The target was a DUF3168 domain-containing protein from Pseudomonadota.

Target sequence: MTIHATVTAALSAVLANTWAVELPADPTWPALVFDVDSTPETGWVLGAGYDQHVVAVVILARERTEIATLRPQIEAALQAIPGYMADEEHGDADYADDPSVYAYFMNFRIRTPH

Starting minibinder: DERAVVARLVQELVGPEFSDYSPDRLVHNAYVLFLLRYAPYGRASYAALRDKLSTPEGREEVRRLLRRVREARALQ

Predicted structure:
């Protein structure tokens, strides 16, 4: 199973309203949107056996309490993925298309073997 | 408004592989990808995205991000 499929399954188990890369035209809230950015190790020429992945997640919700509920569930779901390395940056963001919607970004680093 | 400026810039940036996207859908997807990528570095606004698109390096980066939309849809 690809890392993308693994992350999709993990986040969808937290919230069914989960979208990869793009939101629909008329989104409903709360929603998760995510992207997985994969790069080979800089040492892969030397036989390093891993790919590095940055998983970027944005929680979009009308209430801050919904974000507070979802954050630890997302952390637990992604931290359980084999190859989890670290949480990265996280914090408040703005959703420019609808100022009444709160946004919270969360980044995770995961590695997978070749 | 800045969203309209970004919509024009992104429309000029992409090629025929996005001909099935309305201008509104294209700018929305560009913004969501910008939000996902750049929220850790500051506020993700249409003004900030416009400024990113003002340099050749920024245009190429946004073009690469938008190609991920096509790749993701192809993978389903």
């Amino acid at each position: 199973m690809t890392i993308h499929a693994t992350v999709t399954a993990a986040l969808s188990a937290v919230l069914a309203n989960t979208w990869a890369v793009e939101l629909p035209a008329d989104p409903t809230w709360p929603a998760l949107v995510f992207d997985v950015d994969s790069t080979p190790e800089t040492g892969w020429v030397l036989g390093a056996g891993y790919d590095q992945h940055v998983v970027a997640v944005v929680i979009l919700a009308r209430e801050r309490t919904e974000i507070a509920t979802l954050r630890p569930q997302i952390e637990a779901a992604l931290q359980a993925i084999p190859g989890y390395m670290a949480d990265e940056e996280h914090g408040d963001a703005d959703y420019a298309d609808d100022p009444s919607v709160y946004a919270y970004f969360m980044n995770f680093r995961i590695r997978t073997p070749h | 408004d800045e969203r309209a400026v970004v919509a024009r810039l992104v429309q000029e940036l992409v090629g025929p592989e996005f001909s099935d996207y309305s201008p509104d859908r294209l700018v929305h997807n560009a913004y969501v990808l910008f939000l996902l990528r750049y929220a850790p570095y500051g506020r993700a606004s249409y003004a900030a995205l416009r400024d990113k698109l003002s340099t050749p390096e920024g245009r190429e980066e946004v073009r690469r991000l938008l190609r991920r939309v096509r790749e993701a849809r192809a993978l389903q």

All structures and changes in binding described here were computed, and none was checked by experiment.

The first mutant changed the binder's tyrosine 31 to glutamate. In helix 2, the tyrosine lay against target Tyr95 and Ala96 and hydrogen-bonded to the backbone of Asp94 and Ala96. Predicted affinity decreased. Glutamate kept most of these contacts but lost the bond to Asp94, and its negative charge probably suited this acidic loop poorly.

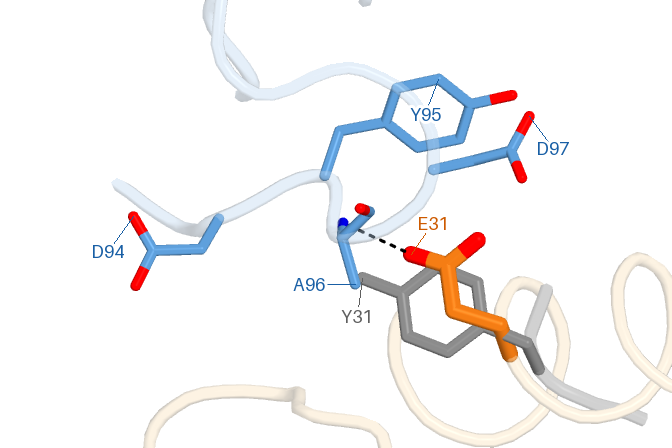
Tyrosine 31 to glutamate, with the old side chain in gray, the new one in orange and target Asp94 through Asp97 in blue. Dashes in these pictures mark polar contacts in a single prediction; a bond that most other predictions lack is treated as absent in the text.

Next came alanine 72 to valine in helix 4, where the alanine touched target Val21. This mutant came out ahead of the starting design in the prediction. Valine reached target His4 as well as Val21, so its branched side chain may have filled the space better, although a few contacts elsewhere were lost. The edit was carried forward.

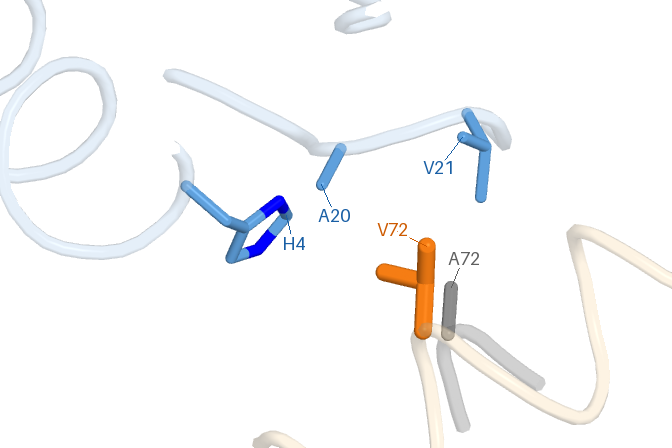
Alanine 72 to valine, beside target His4, Ala20 and Val21.

In helix 3, tyrosine 46 to arginine replaced a ring that rested on target Ala96 and Asp97 and hydrogen-bonded to the latter. Predicted affinity fell sharply. Arginine bonded to the backbone of both residues but no longer packed against Asp97, and binder His28 and Tyr31 lost their contacts with target Tyr95. The ring seemed to support the grip on this loop in a way that a complementary charge could not.

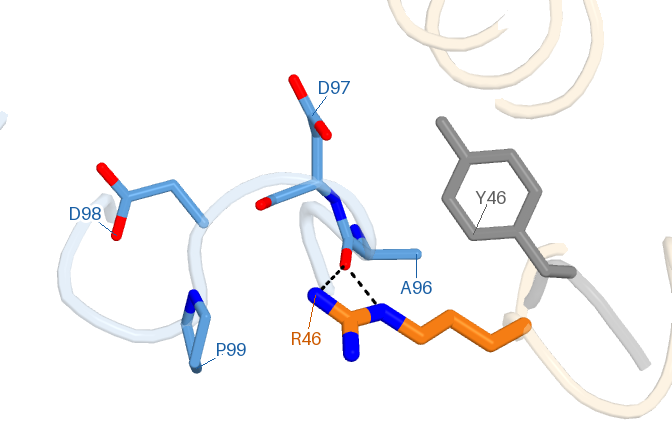
Tyrosine 46 to arginine, with target Ala96 through Pro99.

Histidine 28 to arginine altered a helix 2 residue that touched target Leu23 and hydrogen-bonded to Tyr95 and Asp97. The prediction put it level with the best design so far, and histidine stayed. Arginine formed a salt bridge with target Asp97 and bonded to the backbone of Ala25, apparently an even trade.

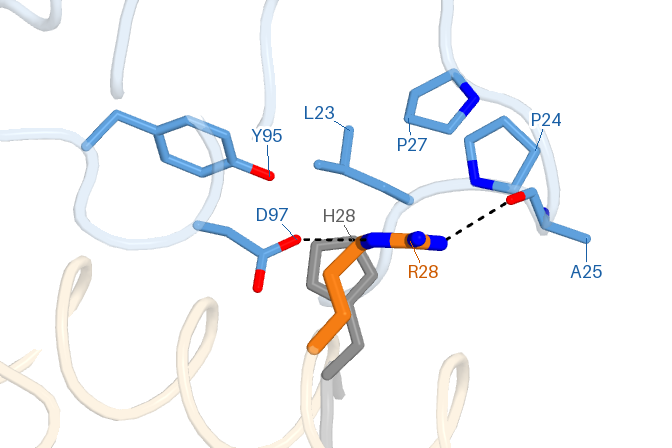
Histidine 28 to arginine, among target residues including Leu23, Ala25, Tyr95 and Asp97.

Farther along helix 2, alanine 39 to tryptophan replaced a methyl group that sat against target Phe105. The mutant came out far behind in the prediction. Tryptophan added contacts from target Glu89 through Ala93, but binder Val32 lost target Leu23, and binder Leu36 lost target Val58. The bulky ring probably disturbed the seating of the helix, outweighing its own new contacts.

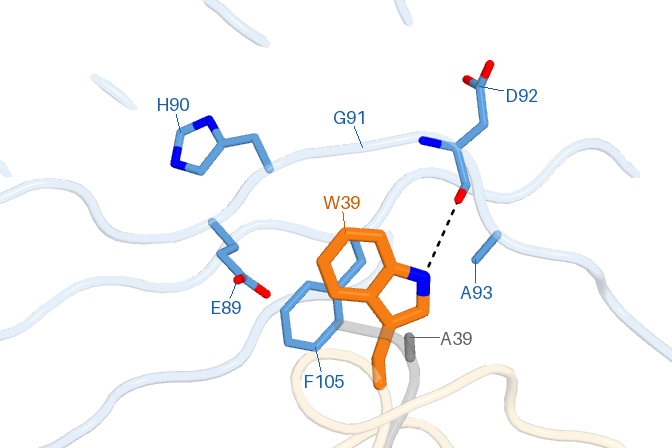
Alanine 39 to tryptophan, with target Glu89 through Ala93 and Phe105.

The loop after helix 2 was the site of arginine 43 to lysine. The arginine had formed a salt bridge with target Asp94. Predicted affinity was essentially unchanged, and the edit was not kept. Lysine made the same bridge, suggesting that either positive side chain could serve.

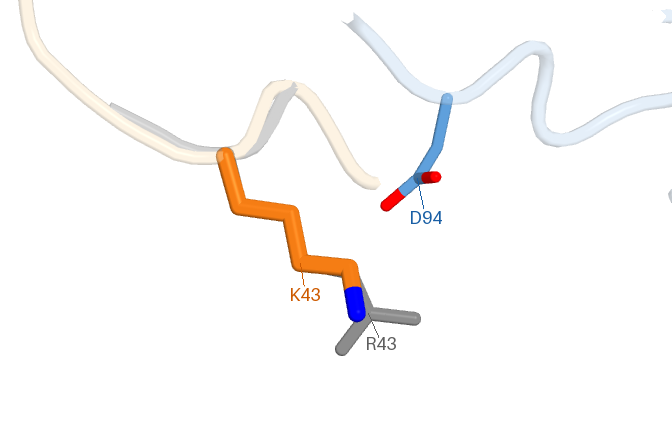
Arginine 43 to lysine, next to target Asp94.

Phenylalanine 18 to tyrosine added a hydroxyl to a binder loop residue that had no lasting contact with the target. Predicted affinity increased, and Tyr18 joined Val72 in the best design so far. Tyrosine made no lasting contact either, so the interface contacts did not explain the gain.

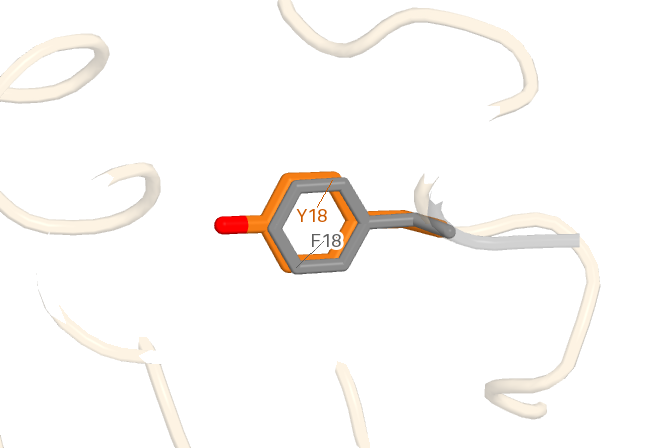
Phenylalanine 18 to tyrosine, with no target residue near enough to be drawn.

Back in helix 2, asparagine 29 to histidine changed a side chain that hydrogen-bonded to target Glu22. The result was roughly a tie in the prediction, so asparagine remained. Histidine and binder Arg73 both settled against Glu22, while the hydrogen bond and a salt bridge from binder Arg25 disappeared. These changes may have cancelled out.

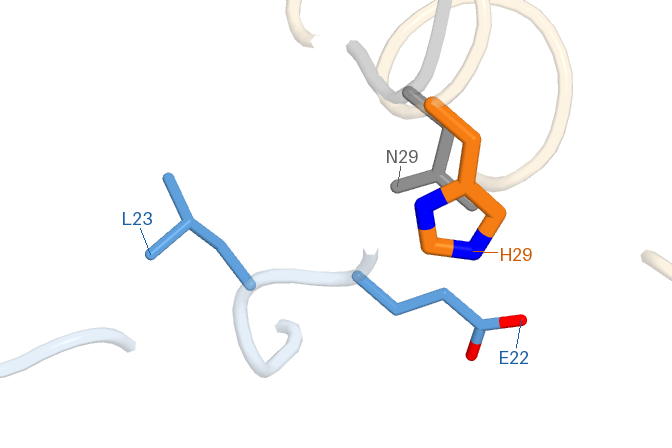
Asparagine 29 to histidine, near target Glu22 and Leu23.

At the binder's C-terminus, glutamine 76 to alanine shortened a residue that only grazed target His4 and Ala20. This mutant came out behind in the prediction. Alanine had no persistent contact with the target, though the loss of such a light touch offered little explanation.

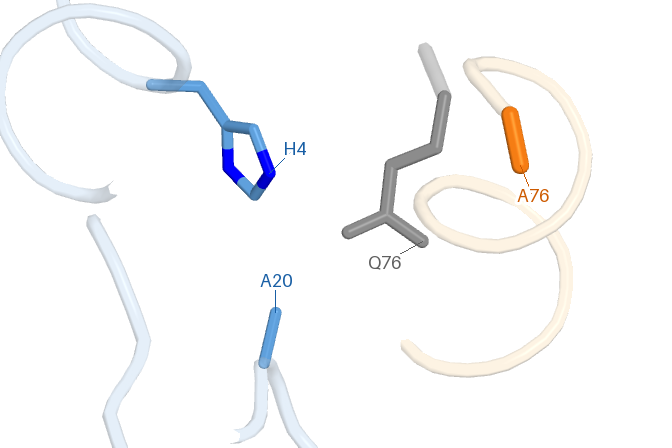
Glutamine 76 to alanine, with target His4 and Ala20.

Arginine 43 to tyrosine returned to the loop after helix 2. In the best design so far, the arginine lay along target Asp92 and Ala93 and paired with Asp94. Predicted affinity went down. Tyrosine found no stable partner, which, taken with the lysine result, pointed to positive charge as the useful feature here.

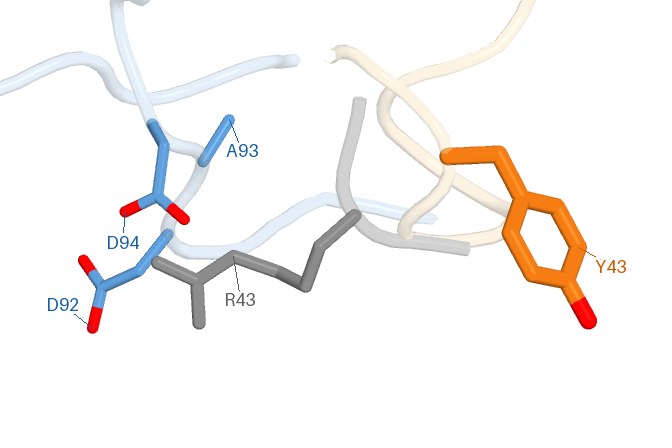
Arginine 43 to tyrosine, beside target Asp92, Ala93 and Asp94.

Tyrosine 31 to phenylalanine removed the hydroxyl from a residue that bonded to the backbone of target Asp94 and leaned on Tyr95 and Ala96. Predicted affinity held about steady, and tyrosine was retained. Phenylalanine lost the hydrogen bond but preserved the packing. Since glutamate had fared worse, an uncharged aromatic ring appeared to matter more than the bond.

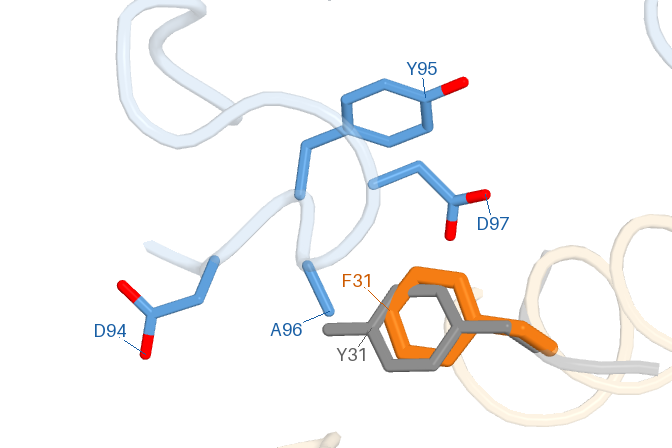
Tyrosine 31 to phenylalanine, with target Asp94 through Asp97.

Another mutant carried alanine 39 to leucine, at the position facing target Phe105. There was a large decrease in predicted affinity. Leucine touched target Ala93 as well as Phe105, but binder Leu36 again lost target Val58. With both leucine and tryptophan causing that loss, the likely reason was too little room for a large side chain.

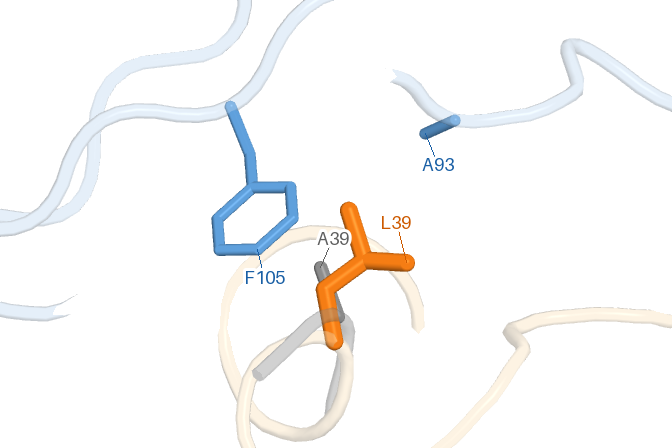
Alanine 39 to leucine, near target Ala93 and Phe105.

In helix 4, arginine 68 to tyrosine replaced a residue that formed a salt bridge with target Asp35 and bonded to the backbone of Val36. The prediction placed it far behind the best design so far. Tyrosine kept the backbone bond, hydrogen-bonded to target His4 and Asp35, and touched Val21, while binder Leu75 lost His4. Neutral contacts apparently could not make up for the lost charge and packing, even with binder Arg37 now bridging to Asp35.

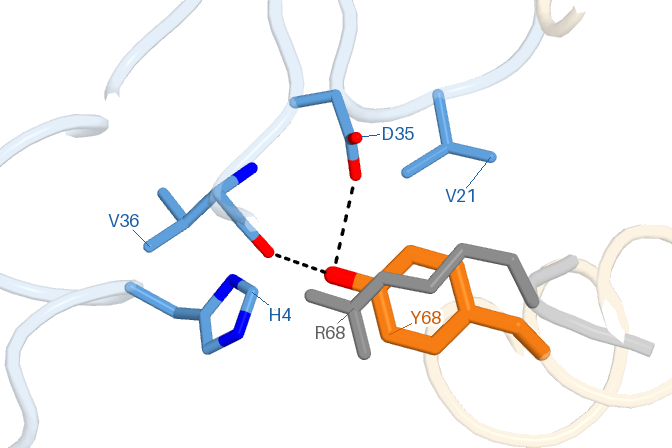
Arginine 68 to tyrosine, among target His4, Val21, Asp35 and Val36.

Valine 72 to alanine reversed the earlier edit, trimming a side chain that touched target His4 and Val21. Predicted affinity decreased, so valine stayed. Alanine reached only Val21, supporting the idea that the extra nonpolar bulk near His4 was useful.

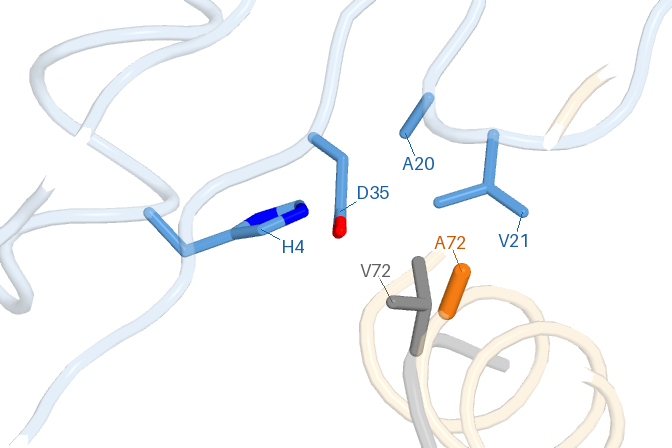
Valine 72 to alanine, with target His4, Ala20, Val21 and Asp35.

Asparagine 29 to tyrosine revisited the hydrogen bond to target Glu22. This mutant came out ahead in the prediction and became the best design so far. The ring lay against Glu22, binder Val32 gained target Val21, and binder Arg37 gained a salt bridge to target Asp35, although binder Arg25 lost its bridge to Glu22. Histidine had also packed here without a gain, so the larger ring or the accompanying adjustments may have made the difference.

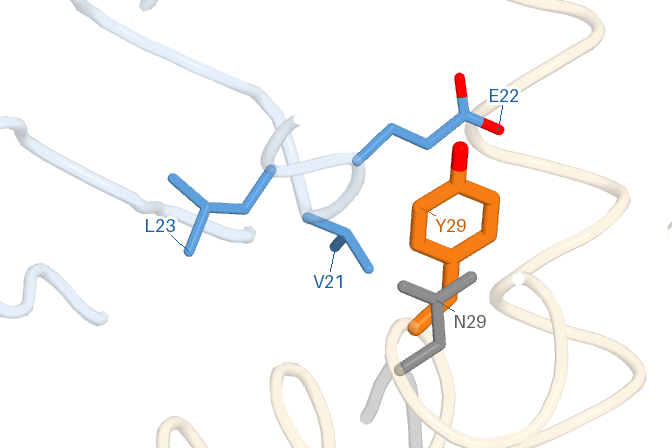
Asparagine 29 to tyrosine, beside target Val21, Glu22 and Leu23.

Leucine 36 to glycine removed a helix 2 side chain that nestled against the target's strands at Val33, Phe34, Ala56, Val57 and Val58. Predicted affinity dropped steeply, and the mutant could not be placed reliably on the target. The edit probably took away a central hydrophobic anchor, and flexible glycine may also have weakened the helix.

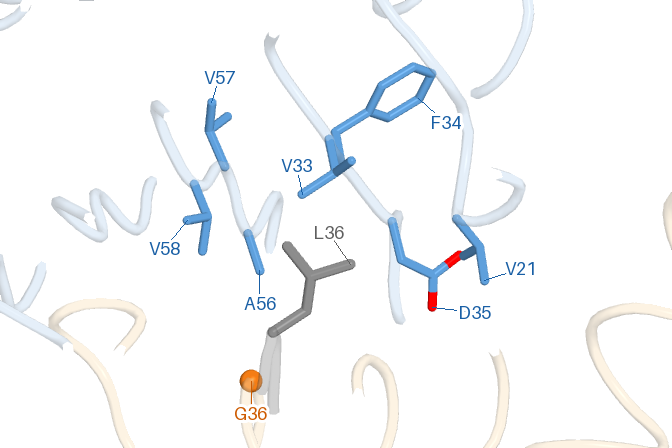
Leucine 36 to glycine, overlaid on the earlier design's pose, with target residues including Val33, Phe34, Ala56, Val57 and Val58.

Earlier in that helix, arginine 25 to glutamate reversed the charge of a residue that now bonded to the backbone of target Leu23 and touched Ala25. The prediction showed no clear change, and arginine was left in place. Glutamate made no sustained contact, but binder His28 exchanged its bond to target Tyr95 for backbone bonds to Leu23 and Pro24, perhaps compensating.

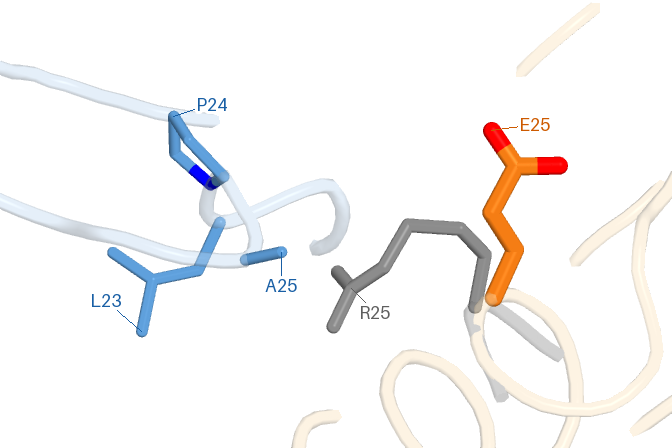
Arginine 25 to glutamate, near target Leu23, Pro24 and Ala25.

Leucine 75 to alanine shortened a helix 4 side chain that rested on target His4. The mutant fell far behind in the prediction. Alanine did not hold that contact, binder Val72 lost target Ala20 and Val21, and binder Arg68 lost its bond to target Val36. Although other contacts formed, the leucine seemed important for holding this helix in position.

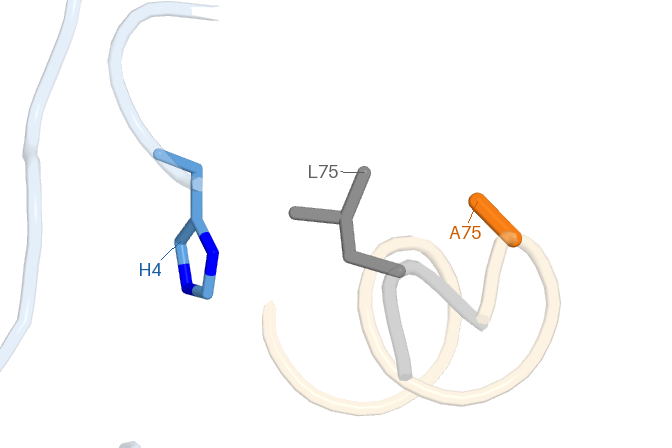
Leucine 75 to alanine, next to target His4.

Also in helix 4, arginine 73 to glycine removed a side chain that lay against target Glu22 and formed a salt bridge with it. Predicted affinity decreased greatly. Glycine only brushed Glu22, and the cost probably came from the lost charge pair, a less stable helix, or both.

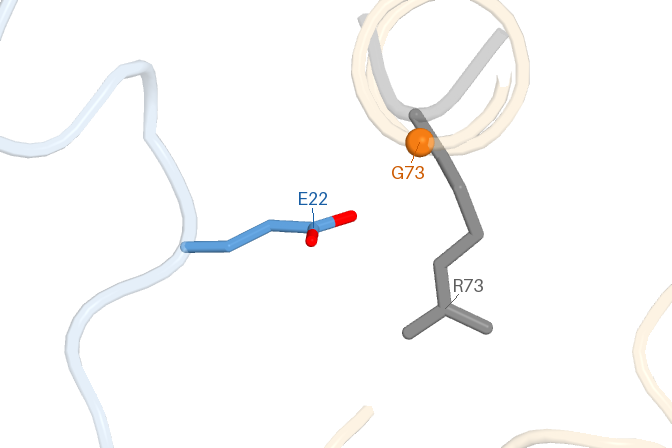
Arginine 73 to glycine, with target Glu22.

The best design overall combined alanine 72 to valine, phenylalanine 18 to tyrosine and asparagine 29 to tyrosine. It came out far ahead of the starting design in the prediction, and its interface was modelled with confidence.

Final sequence: DERAVVARLVQELVGPEYSDYSPDRLVHYAYVLFLLRYAPYGRASYAALRDKLSTPEGREEVRRLLRRVREVRALQ

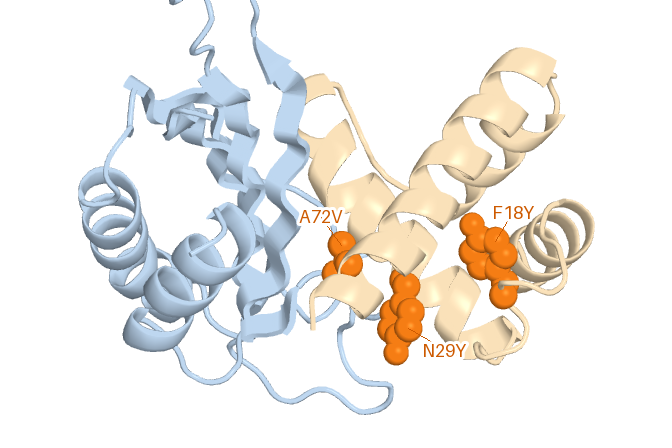
The whole final complex, with the target in pale blue, the binder in pale orange and binder Tyr18, Tyr29 and Val72 as orange spheres.

Taken together, the predictions favored a binder whose helix 2 sat closely on the target's strands, with a hydrophobic anchor such as leucine at position 36 and a small alanine at 39, opposite target Phe105. They favored aromatic rings against the target's loops: tyrosine or phenylalanine at binder position 31 for target Tyr95 and Ala96, tyrosine at 46 for Ala96 and Asp97, and tyrosine at 29 for Glu22. On helix 4, nonpolar Val72 and Leu75 covered the patch formed by target His4, Ala20 and Val21. Tyrosine was also preferred at binder position 18, for reasons the contacts did not reveal.

The target's acidic residues were best matched, in these predictions, by positive side chains: arginine or lysine at binder position 43 for Asp94, arginine at 68 for Asp35, and arginine at 73 for Glu22. Binder positions 25 and 28 tolerated the replacements tried. The changes to avoid were adding bulk at 39, swapping the rings at 31 or 46 for charged residues, removing the positive charge at 43, 68 or 73, and trimming the side chains at 36, 72, 75 or 76.